Client: The target is a GNAT family acetyltransferase from Mobiluncus.

Target sequence: MSETPFVQGIAKFVSTSAAAGEIGAHRPFPVHGTLLTLDVPRAADAPEVAAACQDPGIQRFTNIPVPFGPEHADNFLNELCPRLWDEGGASWIIRAFDSQTAHLAGTISLRVGMEKTVNVGYWIAPEWRGRGLMREALQLAVTTAFNLLGFECVTLEAHPENLASIRVAWHCGFRFGGILRGIGLHQGQREDRAVATLLQGDPLEPATEWTALVKRLQLSDRGNTSD

Starting minibinder: MSELFYKFIQQLTTGEYVVLRKAMIKTYKKKGLKNIKELSDEDLKEILKDLEGDSENEYTKEILKKFDKFYEEHKDKFE

Consultant: The structures and binding changes all come from a computational model, not from measurement.

Client: My colleague expects the binder's G15→D variant to bind more poorly than the starting design. Is that so?

Consultant: No, it is predicted to bind more strongly and becomes the incumbent, our best so far. Neither residue makes steady target contact from this spot in helix 2, so contacts don't explain it. Replacing flexible glycine may steady the helix.

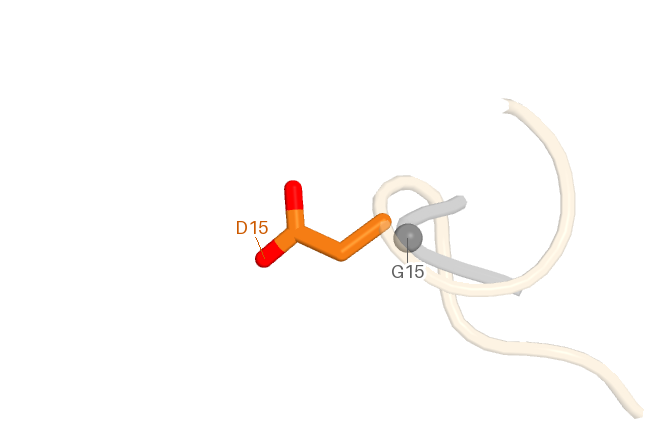
G15→D, with the old residue gray and the new orange; target residues, blue elsewhere, are too distant to draw. The close-ups each come from a single predicted structure, whose polar contacts are dashed; some don't hold up in repeat predictions, and the text doesn't count them.

Client: Is K7→Q worth pursuing?

Consultant: Yes, predicted binding improves, and we keep it. The swap removes a positive charge from helix 1, but neither side chain steadily touches the target, leaving the cause unclear.

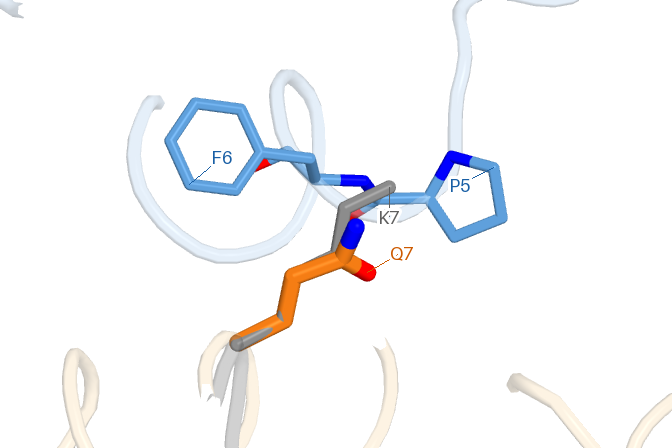
K7→Q near target P5 and F6, with the old binder laid onto the new pose.

Client: True or false: V18→I falls short of the incumbent.

Consultant: False; modelled binding is about the same, so the incumbent stays. This slightly larger helix 2 residue trades target F97 for A102, while helix 1 picks up contacts to no evident benefit.

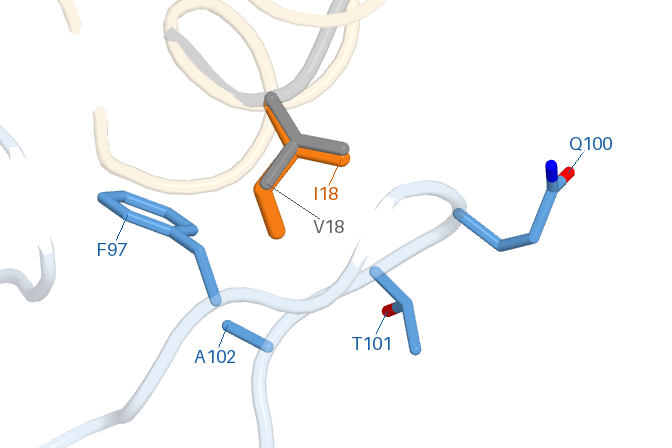
V18→I beside target F97, Q100, T101 and A102.

Client: With L12→M, T13→L and K22→Q, does it bind less or more avidly?

Consultant: Far less avidly, by prediction. In the loop after helix 1, M12 keeps the backbone hydrogen bond to target H32, which position 13 still only grazes. In helix 2, Q22 still bonds to target Q100's backbone but loses lysine's packing there. Binder Q11 also leaves target F13. Lost packing may contribute, but no swap is isolated.

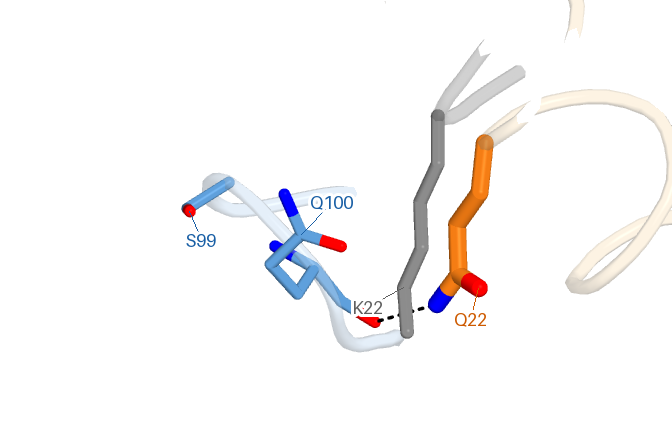
K22→Q beside target S99 and Q100.

Client: Is my colleague right to expect weaker binding from V18→I, T27→K and E73→K together?

Consultant: No, computed binding is stronger, and all three carry forward. I18 rests on target F97 as valine did, while K27 in helix 2 and K73 in helix 4 have no steady target contact. Binder Q7 gains target G9, and binder I9 and Y17 gain target F6. Since V18→I alone is neutral, I infer that the lysines or the combination matter.

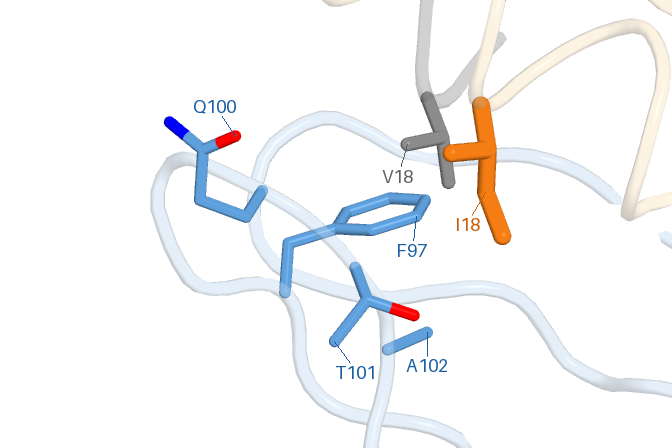
V18→I with target F97, Q100, T101 and A102.

Client: Are D15→N, R21→N and K22→S worth taking up together?

Consultant: No, predicted binding is far worse, with no reliable pose. In the incumbent's helix 2, R21 hydrogen-bonds to the backbone of target T34 and D98 and lies against F97, while K22 reaches target Q100. Shorter side chains plausibly cannot span those gaps, though D15→N may also contribute.

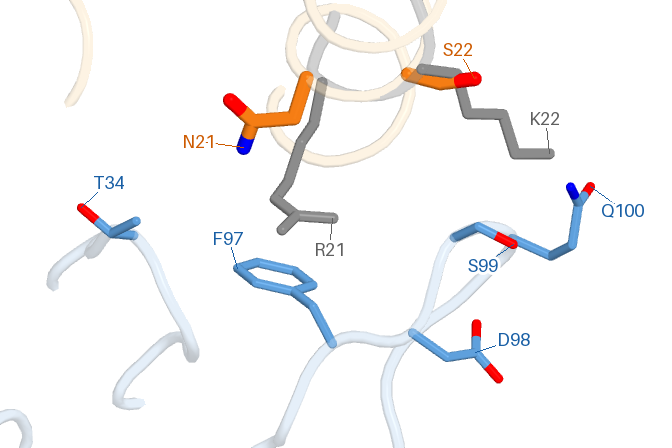
R21→N and K22→S laid onto the earlier pose, near target T34, F97, D98, S99 and Q100.

Client: True or false: E3→K, K22→E and I25→V together weaken binding.

Consultant: False; predicted binding improves, making this the incumbent. K3 in helix 1 keeps glutamate's contact with target Q8, and V25 in helix 2 gives up a glancing touch on target S99. E22 now hydrogen-bonds to target Q100 away from its backbone, plausibly accepting from the side-chain amide. Binder Y6 gains target Q8 and binder Q10 bonds to target F6's backbone, though binder R21 releases target D98. The credit can't be divided.

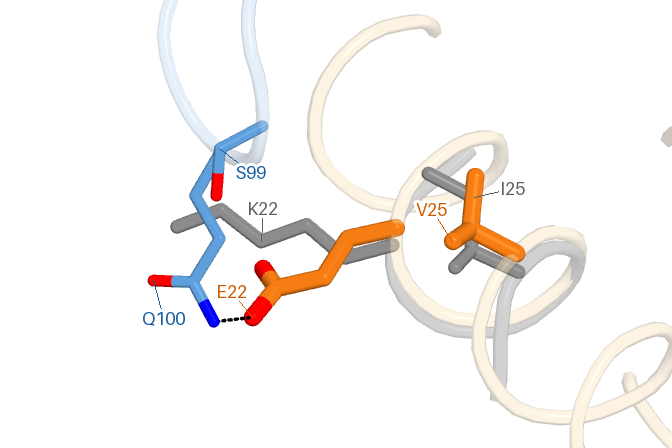
K22→E and I25→V near target S99 and Q100.

Client: Do K3→L, L12→F and I36→W make it less or more avid?

Consultant: Much less, in the model. Each keeps its target partners: Q8 for L3, H32 for F12, and F6 and T34 for the loop residue W36. However, binder Y6 loses target Q8, binder I9 loses target H32, and binder Q10 loses its bond to target F6. The bulkier loop residues may nudge helix 1 out of place.

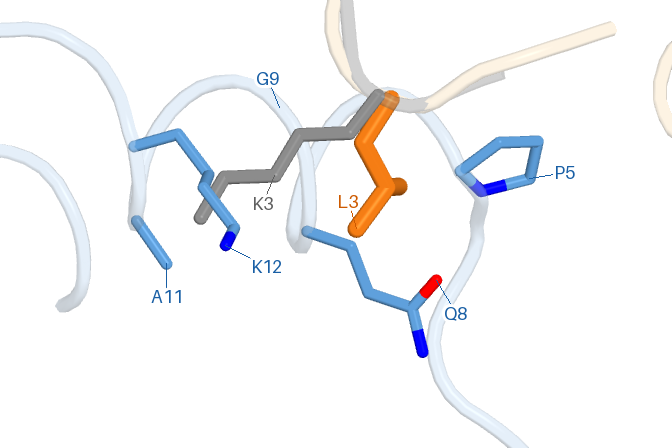
K3→L among target P5, Q8, G9, A11 and K12.

Client: My colleague thinks Q11→R binds more poorly. Does it?

Consultant: No, predicted binding is comparable, so Q11 stays. At the end of helix 1, glutamine brushes target T16, whereas the longer arginine lies against target F13. That contact seems to add little.

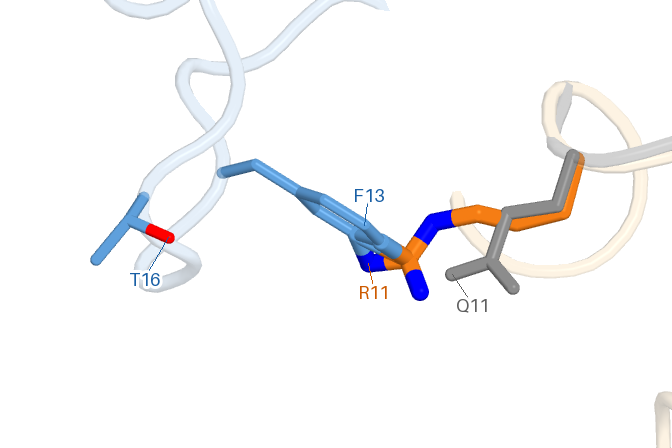
Q11→R near target F13 and T16.

Client: Is Y6→F worth pursuing?

Consultant: No, computed binding is far worse. In helix 1, tyrosine sits against target P5, F6 and Q8; phenylalanine shifts to target F6, G9 and I10. Binder I9 and Q10 both lose target F6, and Q10 also loses target G9, although binder I18 gains packing. Tyrosine's hydroxyl shows no hydrogen bond, but I suspect its polarity helps position the ring.

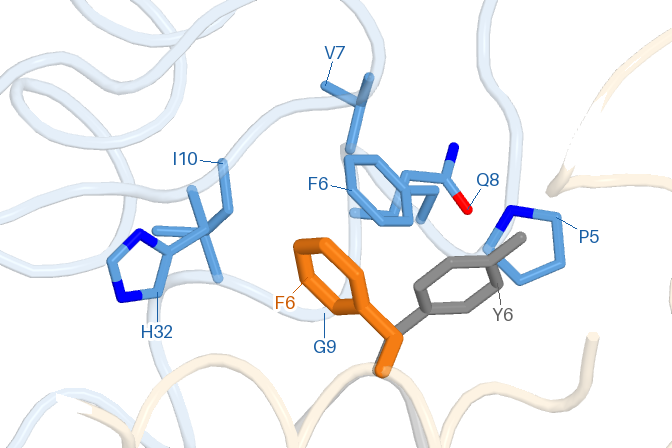
Y6→F beside target P5 through I10 and H32.

Client: True or false: with L12→F, T14→V and D15→L, it no longer matches the incumbent.

Consultant: True; predicted binding falls sharply, and no convincing complex emerges. At the start of helix 2, T14 nestles against target T37 and D39 and hydrogen-bonds to D39. Valine has the shape but lacks the hydroxyl. Losing D15's charge near target R42 or enlarging L12 could also hurt.

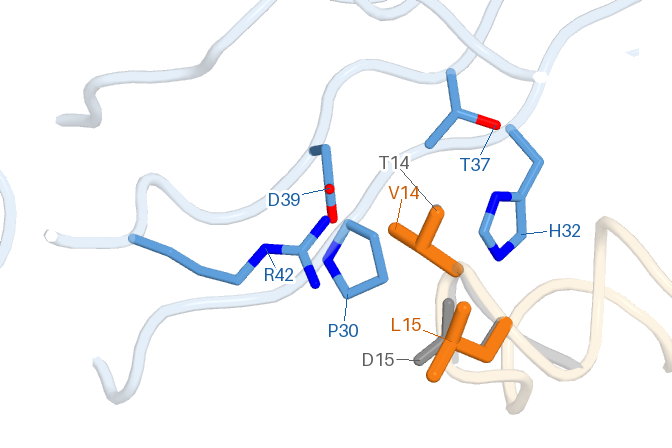
T14→V and D15→L laid onto the earlier pose, near target P30, H32, T37, D39 and R42.

Client: Is the variant with Y6→N, Q10→N and R21→Q less or more avid?

Consultant: It is predicted to be far less avid, and its placement is uncertain. All three side chains shrink. Y6's ring disappears, and the replacements may not reach the target backbone where Q10 bonds to F6 and H32, and R21 to T34.

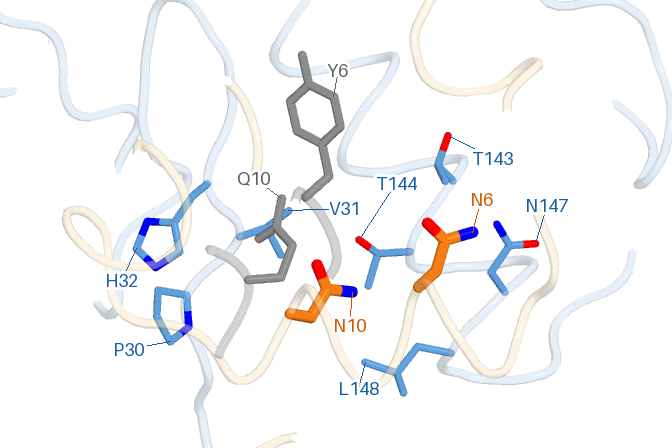
Y6→N and Q10→N with target P30, V31, H32, T143, T144, N147 and L148.

Client: Does Q7→M bind more poorly, as my colleague thinks?

Consultant: Yes, far more poorly in the prediction. In the incumbent, Q7 touches target G9 and V14; methionine keeps only G9. Binder Y6 loses target Q8, binder Y17 loses target F6, and binder E22 loses its bond to target Q100. Swapping a polar amide for a greasy chain seems to disturb the wider fit.

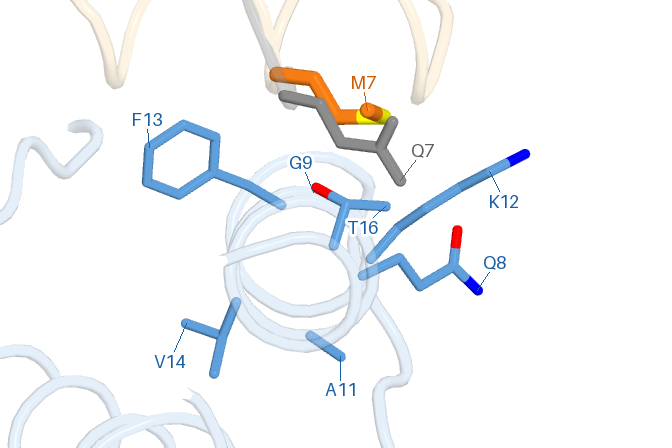
Q7→M near target Q8, G9, A11 through V14, and T16.

Client: Is the combination of Y6→V, I18→V and E22→D worth following?

Consultant: No, modelled binding is plainly worse. V18 rests on target F97 and D22 keeps the bond to target Q100, but V6 trades target Q8 for G9. Binder Q7 and Q10 lose target G9, and Q10 loses its bond to target F6, despite new contacts from binder M1 and K37. The echo of Y6→F suggests position 6, without isolating it.

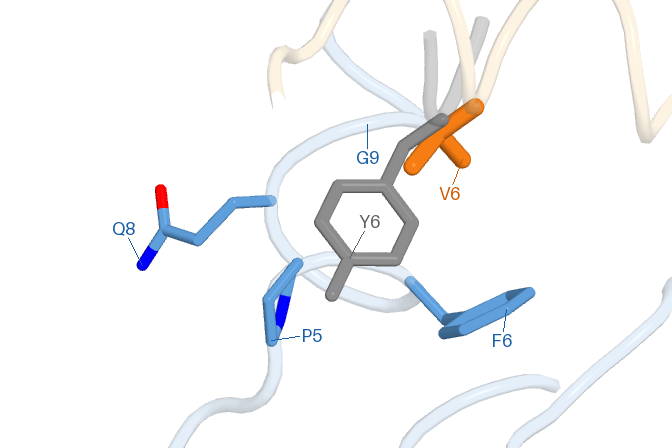
Y6→V beside target P5, F6, Q8 and G9.

Client: True or false: L12→F, Y17→F and R21→K together reduce binding.

Consultant: True, greatly by prediction, and no dependable pose remains. Y17 in helix 2 touches target F6, H32 and F97 and bonds to G33's backbone, presumably through the hydroxyl phenylalanine lacks. Lysine keeps R21's charge but not its flat, hydrogen-bonding guanidinium group. L12→F is again a possible cause.

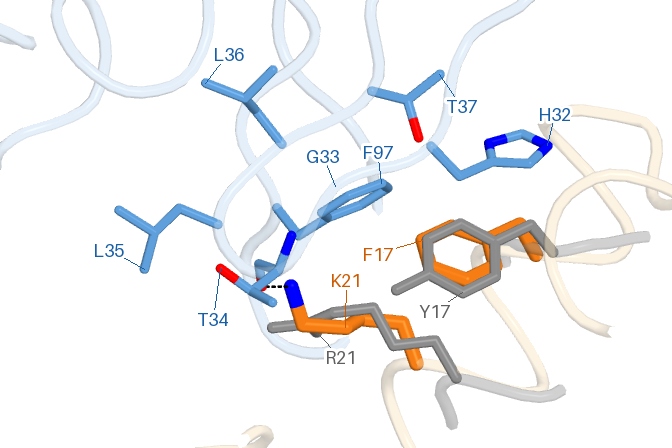
Y17→F and R21→K near target H32 through T37 and F97.

Client: Does R21→F bind less or more avidly?

Consultant: Far less avidly, the model predicts, with no settled pose. A ring could lie against target F97 but cannot hydrogen-bond to T34's backbone. This lone swap suggests the site needs arginine's reach and polar tip, consistent with the variants carrying asparagine, glutamine or lysine there.

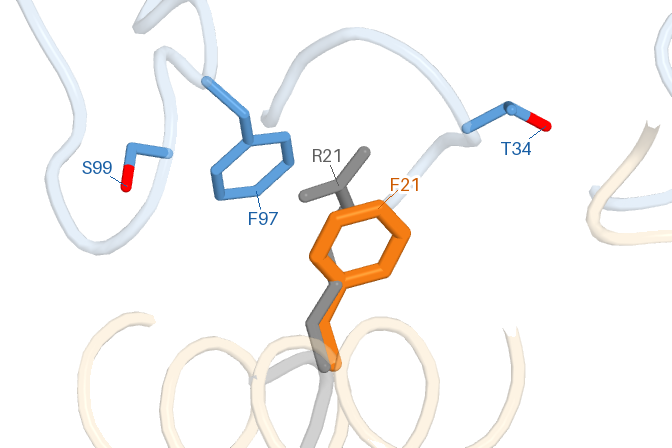
R21→F laid onto the earlier pose, near target T34, F97 and S99.

Client: Which design comes out best, and what does this target want?

Consultant: The incumbent, with E3→K, K7→Q, G15→D, V18→I, K22→E, I25→V, T27→K and E73→K. It is predicted to bind far better than the start, with a confidently modelled interface.

Final sequence: MSKLFYQFIQQLTTDEYIVLREAMVKKYKKKGLKNIKELSDEDLKEILKDLEGDSENEYTKEILKKFDKFYEKHKDKFE

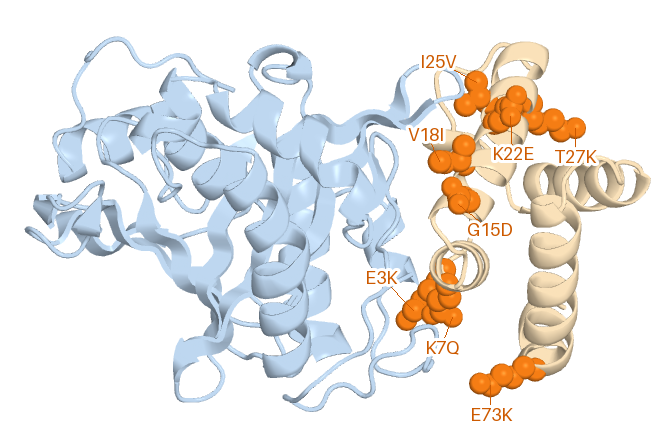
The final complex, target pale blue and binder pale orange, with changed side chains as orange spheres.

Consultant: The predictions favor hydrogen bonds to the target's H32–T34 backbone from binder Q10, Y17, R21 and the backbone of L12, flanked by packing on target F6 and F97. Single swaps support tyrosine at binder position 6, glutamine at 7 and arginine at 21, where the nonpolar replacements tried all fare far worse.

Less certainly, the predictions favor binder T14's hydroxyl facing target D39, an acidic residue at binder position 22 facing target Q100, and aliphatic I9 and I36 against target F6. Aspartate beats glycine at 15, while 11 and 18 tolerate the swaps tried alone. Avoid shortening the hydrogen-bonding side chains or removing their polar tips, and be wary of extra bulk at 12 and 36, though that evidence comes only from combined swaps.